# Fitting a two-helix minibinder to a tryptophan-lined, acid-edged helical surface

The target is a hemerythrin-like domain-containing protein from Pseudomonadota, and the chosen site poses a mixed chemical problem. Its helices present tryptophans, a phenylalanine, methionines and many alanines, a surface that rewards close apolar contact. Acidic residues sit among them, along with a lysine and serines that can hydrogen-bond. A binder must cover the greasy part without leaving the charges unanswered.

No measured affinities stand behind what follows: structures and outcomes alike are computed predictions. Each design edits the template, the best design so far, and replaces it only if it comes out ahead in the prediction.

Target sequence: MARRSILTTLKAEHDALRELFARIDETTDRAEKTRAELLMKIEQNLIPHAKWEESVFYPAFRERADRDGRKTYAEAMLEHAAVEKTVLPAVKAAATASEEFAGRAKVFGELIDHHAREEETTMFRMARELFSAEELADFDEAYAAWKESPAAAMALGMEGAKSGLRAVAAKVGGP

Starting binder, the first template: MEEIFEEIIKAALERLIKYYKKGKRKAVEYLIAVYKNAGIFSDEQLEKFAKALETGEDAFAVLKQIVAEVLAEEEQ

A model of the two together, with the target as the first chain:
């Protein structure tokens, strides 16, 4: 029987993230609890997803890729870094009941959507040529195990702490 | 709490044993790769564990050793 591909799973998670960002965009500036809950759900979706790609999928893709694929890999990795080091910390640093949060969350969502579209069109097309259906299913099975793993929850907590420290340092500039 | 942290690292390693016993060798390989990047375990600890799985050594004994090492490192 046909097993589920990692590409299907990643696409579905991109769609879930798009929906969460759309919901943040619909909030008023007074929607403090809703914005906090939506951002938490975004992080819960995004951080294990990104960690898996960086650790497993992207390196495997790069290893088999030609020059164009290696360029695609480099673009994806830099887009991850921009979100992790700058954009997500900036969103988390803004008060959820503010226009600042709304503007930063909008940029965050636009960057995620841009990254996801490039991945879904260019990288996934290449991946279907580089990996067998069995290999893509093996990735998916391991990803499901990772997402359900307590280790993924720990990585989420650790990344959150790092983001908070960077945001504080950026705001105060070394008091 | 420390009990929650201890249970998390135990469960992460037990998951490797579970998939290995099911013959899911690729899943184990990929989980080890992401565990290395997650910052919970050292590369040496994970390589030791993977070797125990492959050679048929008592993986639970190695699991207990790694758990103790991680908890000791977390202290200070």

In the starting model, binder helix 1 lays F5, I8, A11, R15 and Y19 along target residues from A145 to M154. Binder helix 2 sets Y30, L31, V34 and Y35 around the target's W52 and W146, while K24 and K26 face the target's acids E141 and D138.

## 1. K24G

Replacing the binder's K24 with glycine is predicted to weaken binding, so the template stays. K24 sits in the loop before helix 2, where it lies against the target's E141 and forms a salt bridge with it. The edited design has no confidently modelled placement, so its contacts can't be read. The likely reason is that glycine has no side chain with which to answer the acid.

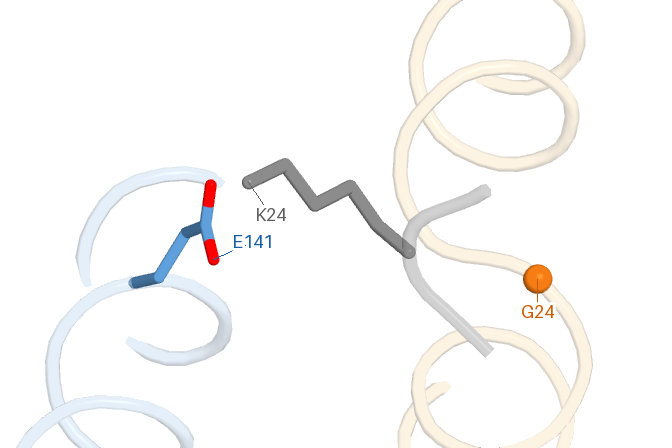
Close-up of K24G laid onto the earlier design's pose, with the old side chain in gray, the new one in orange and target residue E141 in blue. Dashes in these pictures mark polar contacts in a single prediction; some don't hold up in repeat predictions, and the text doesn't count them.

## 2. V34S

Serine in place of V34 is expected to reduce affinity, and the template is unchanged. V34, on binder helix 2, nestles among the target's K51, W52, S55 and W146. No reliable pose emerges for the serine version. A plausible cause is polarity: serine is a little smaller than valine and offers a hydroxyl where the tryptophans favor an apolar surface.

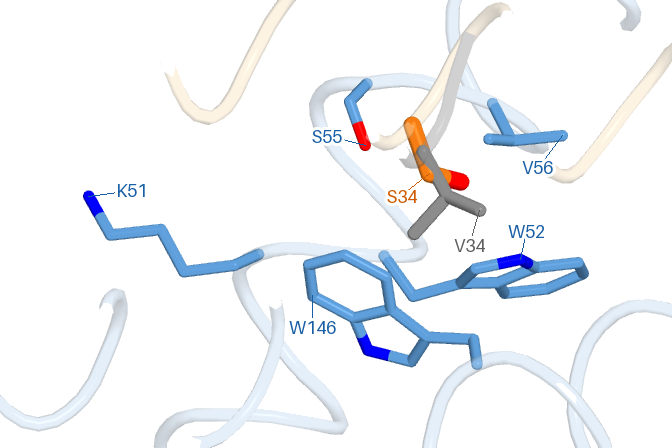
Close-up of V34S with target residues K51, W52, S55, V56 and W146.

## 3. A12V and V34F

This design makes two edits, A12V on helix 1 and V34F on helix 2, and it comes out behind in the prediction. The template carries on. A12 has only slight contact with the target's A151, whereas V34 fills the space by W52 and W146. The model gives no trustworthy placement for either new side chain. Both edits add bulk, which may crowd the interface, but this design can't say which one does the harm.

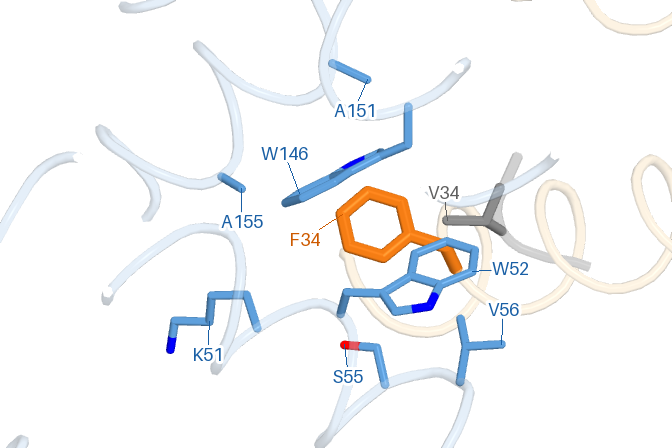
Close-up of V34F with target residues K51, W52, S55, V56, W146, A151 and A155.

## 4. K24M

With methionine at position 24, computed binding goes down, and the template holds. The residue replaced is again the lysine that pairs with the target's E141, and again the new interface isn't confidently resolved. Methionine is long, like lysine, but uncharged. Taken with K24G, this suggests that the positive charge matters here, not merely the reach of the side chain.

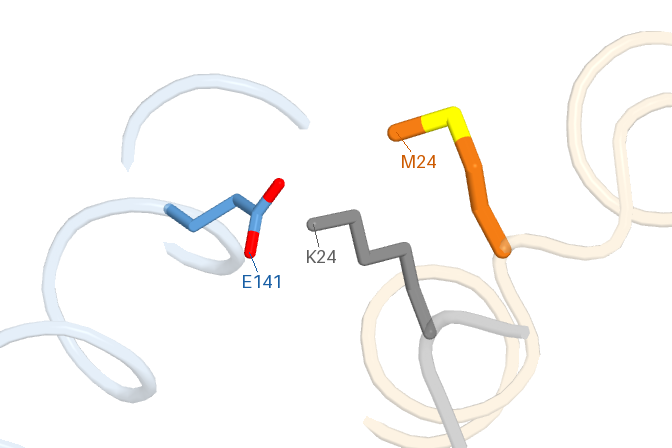
Close-up of K24M laid onto the earlier design's pose, with target residue E141.

## 5. K26G

Changing K26 to glycine is predicted to be damaging, so the template remains as it was. K26, near the start of binder helix 2, rests against the target's D138. The variant's pose is too uncertain to show what takes its place. Glycine removes the whole side chain, and with it a positive charge near an acid, which probably accounts for the loss.

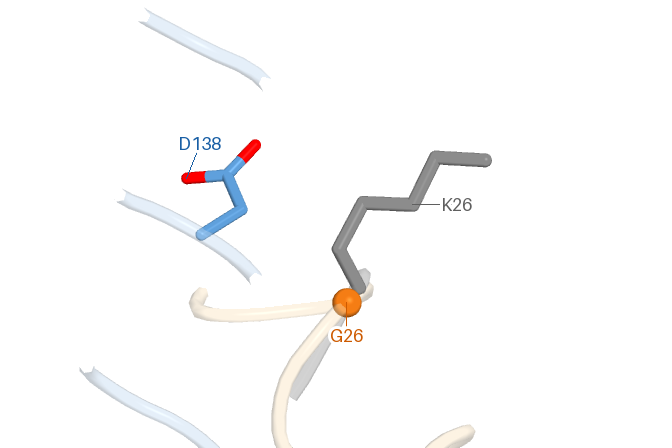
Close-up of K26G laid onto the earlier design's pose, with target residue D138.

## 6. Y35R

Arginine at position 35 is predicted to weaken binding, and the edit isn't kept. Y35 lies on helix 2 against the target's W146 and A151 and hydrogen-bonds to S149. No dependable arrangement is modelled for the arginine. It can still hydrogen-bond, but it gives up an aromatic ring beside a tryptophan, and that exchange seems a poor one.

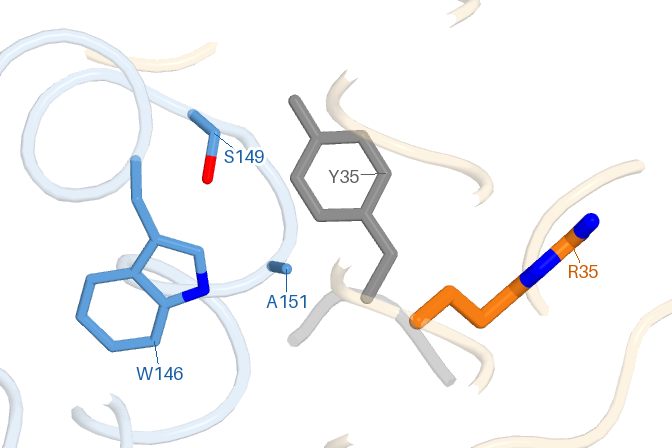
Close-up of Y35R with target residues W146, S149 and A151.

## 7. A38V

Valine for A38, in the loop after helix 2, is predicted to strengthen binding, and this design becomes the new template. The alanine only grazes the target's M158, while the valine rests against W146 and A155. K26 loses its contact with D138, yet the design still gains. The added apolar surface beside W146 is a reasonable explanation.

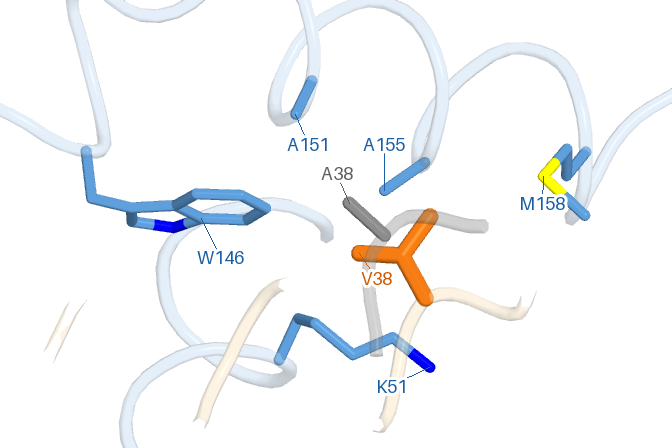
Close-up of A38V with target residues K51, W146, A151, A155 and M158.

## 8. R15Q and A27V

Together, R15Q on helix 1 and A27V on helix 2 are predicted to be tolerated, roughly level with the template, which therefore stays. R15 pairs with the target's E148 through a salt bridge; Q15 instead hydrogen-bonds to the backbone of A145. V27 keeps A27's contact with A142 and adds E141. The pose also shifts, and Y35 loses its hydrogen bond to S149. One edit may be offsetting the other, but the pair alone can't show it.

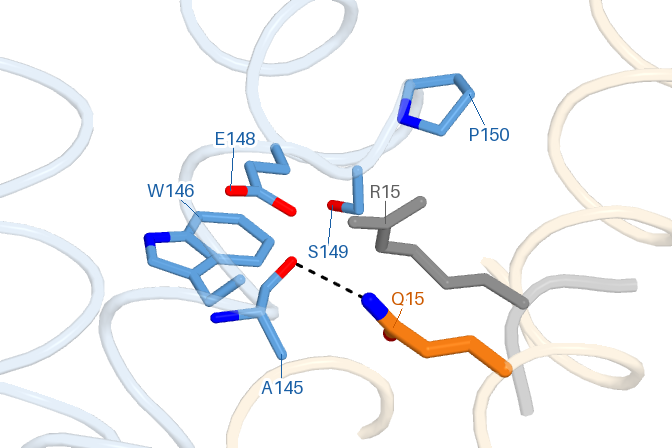
Close-up of R15Q with target residues A145, W146, E148, S149 and P150.

## 9. V34D

Aspartate at position 34 is predicted to be severely damaging, and the template is kept. In this template V34 touches the target's K51, S55 and W146. The variant has no confident placement. K51 could in principle attract the new negative charge, but that probably doesn't repay the cost of putting a charge against W146.

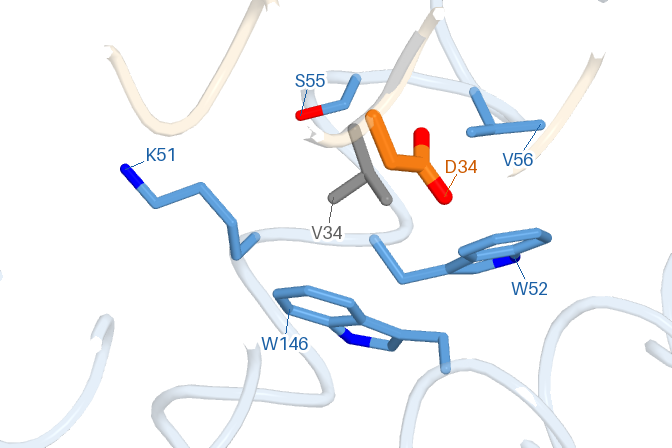
Close-up of V34D laid onto the earlier design's pose, with target residues K51, W52, S55, V56 and W146.

## 10. V34F

Tried by itself on the current template, V34F sends computed binding down sharply and is set aside. Valine's neighbors are still K51, S55 and W146, and the phenylalanine isn't confidently placed among them. Since the ring is apolar, its size is the likelier problem. This edit is therefore enough to do harm without A12V.

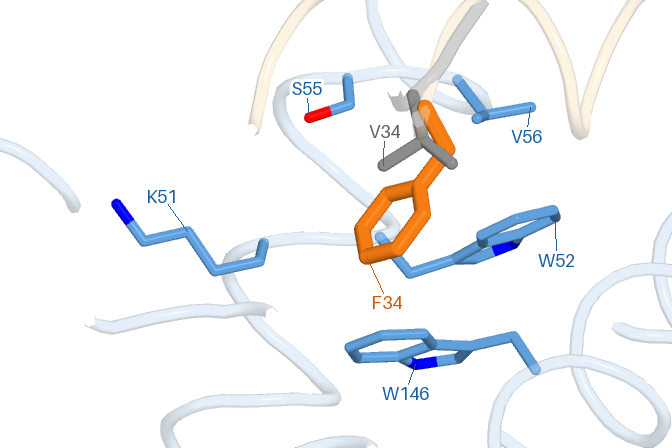
Close-up of V34F with target residues K51, W52, S55, V56 and W146.

## 11. A27V

By itself, A27V is expected to enhance affinity by a large margin, and it gives the new template. A27 meets only the target's A142, while V27 covers both E141 and A142. R15 gives up its contact with S149 along the way. Extra apolar surface over A142 is the probable source of the gain. Because A27V with R15Q only drew level with the same template, R15Q probably carries a cost.

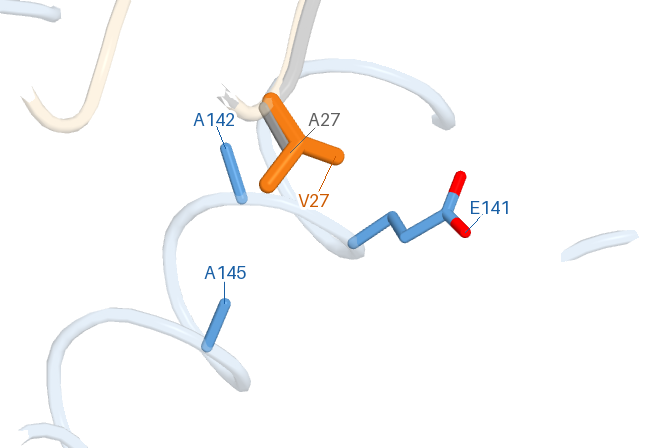
Close-up of A27V with target residues E141, A142 and A145.

## 12. V34M

Methionine at position 34 comes out behind in the prediction, leaving the template in place. M34 keeps all of valine's contacts, with K51, W52, S55 and W146, and even adds V56. Elsewhere, however, Y35 loses W146, and the binder's K24 ends up near the target's R3, which has the same charge. The longer side chain may be displacing its neighbors.

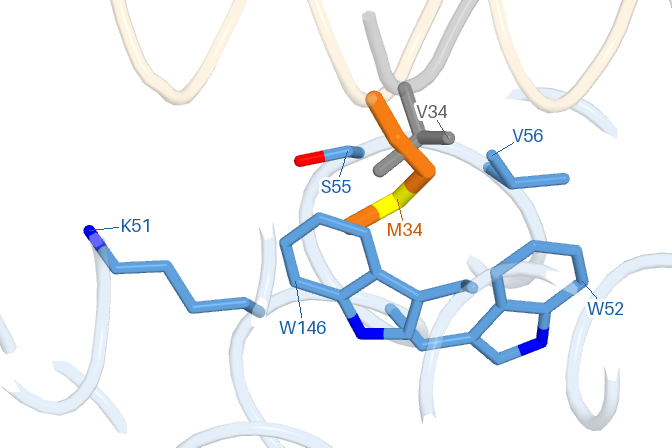
Close-up of V34M with target residues K51, W52, S55, V56 and W146.

## 13. F5L and Y30F

The pair F5L, on helix 1, and Y30F, on helix 2, is predicted to be strongly damaging, so neither edit is carried forward. L5 still meets the target's M154, and F30 still meets W52, V56, F139 and A142. The contacts thus leave the drop unexplained. One edit removes an aromatic ring and the other a hydroxyl, and the share of each is unknown.

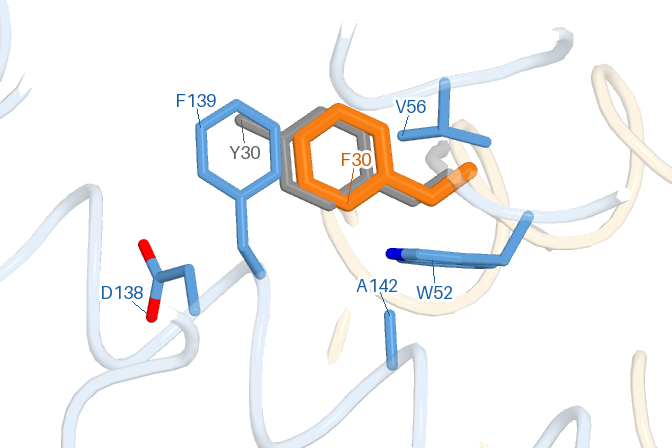
Close-up of Y30F with target residues W52, V56, D138, F139 and A142.

## 14. I8M

Methionine for I8 on helix 1 is predicted to be advantageous, and the design becomes the template. Both side chains lie against the target's P150 and M154, and R15 regains contact with S149. Methionine's longer, more flexible chain may suit this apolar patch better, though the contact list shows little direct difference.

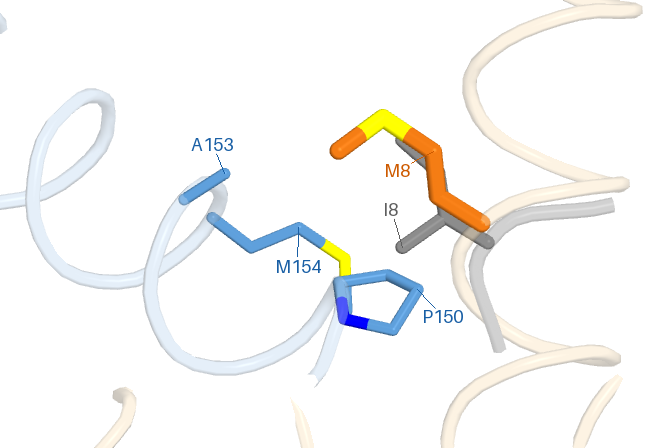
Close-up of I8M with target residues P150, A153 and M154.

## 15. A33R

Arginine at position 33 is predicted to weaken binding severely, and the template stands. Alanine and arginine alike have only marginal contact with the target's S55 and V56. The losses come next door: V34 no longer touches K51, and N37 loses its backbone hydrogen bond to K51. A bulky, positively charged side chain near that lysine is a likely cause.

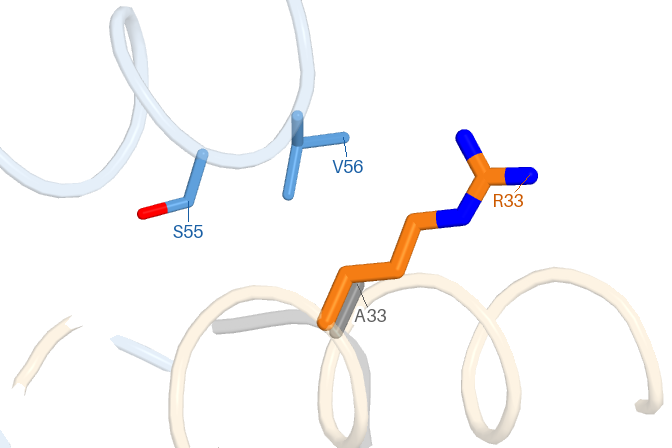
Close-up of A33R with target residues S55 and V56.

## 16. M1S and K18R

M1S, at the start of the chain, and K18R, on helix 1, together are predicted to strengthen binding, and the template takes both. None of the old or new side chains holds a steady contact with the target. Elsewhere V38 gains A151 and F41 gains M154, but nothing shows how the edits would cause this, or which one matters.

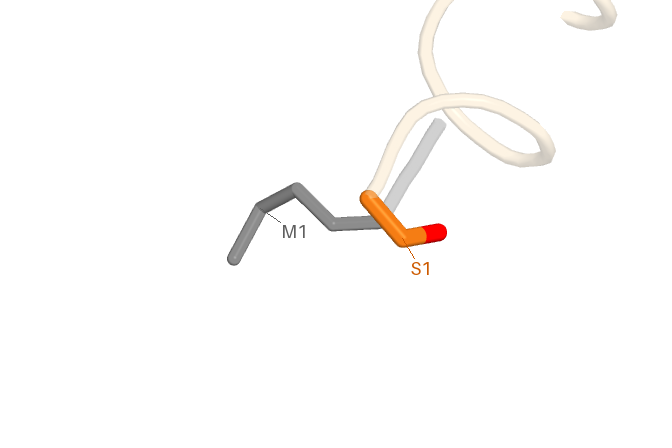
Close-up of M1S, with no target residue near enough to be drawn.

## The final design

The last template is the best design overall, and its predicted binding is far stronger than the starting design's. It carries A38V, A27V, I8M, M1S and K18R, and its interface is modelled with confidence.

Final binder: SEEIFEEMIKAALERLIRYYKKGKRKVVEYLIAVYKNVGIFSDEQLEKFAKALETGEDAFAVLKQIVAEVLAEEEQ

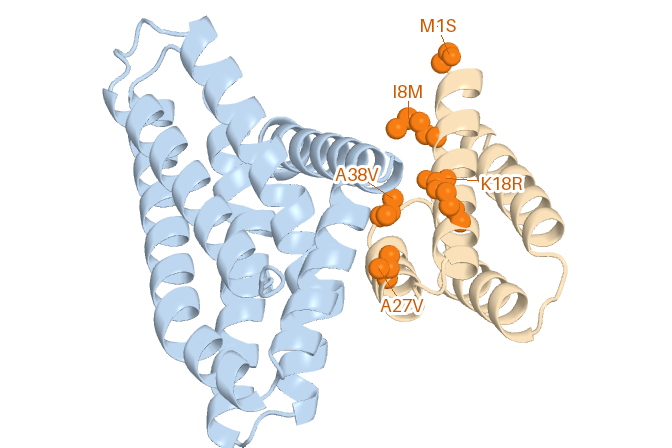
The whole final complex, with the target in pale blue, the binder in pale orange and the side chains that differ from the start as orange spheres.

## What this target wants from a binder

The predictions favor a snug apolar center. Position 34, between the target's K51, W52, S55 and W146, wants valine: serine, aspartate, phenylalanine and methionine all fall behind. Around it, modest apolar growth pays, with valine at 27 over A142 and at 38 beside W146, and methionine at 8 against P150 and M154.

Tyrosine suits position 35, near W146 and S149, better than arginine does. F5 and Y30 are best kept, although they were only tested together. Position 33 should stay small and uncharged, since arginine there is predicted to be costly.

At the acidic edge, the predictions favor a lysine at 24 facing E141, as neither glycine nor methionine replaces it. Arginine at 15, facing E148, also looks worth keeping, though that rests on comparing a paired edit with a single one. Lysine at 26 is preferred to glycine, but its contact with D138 seems dispensable, since A38V gains without it. The benefit of M1S with K18R remains unassigned.

Above all, avoid charge or excess bulk beside the tryptophans, and avoid stripping positive charge from positions that face the target's acids.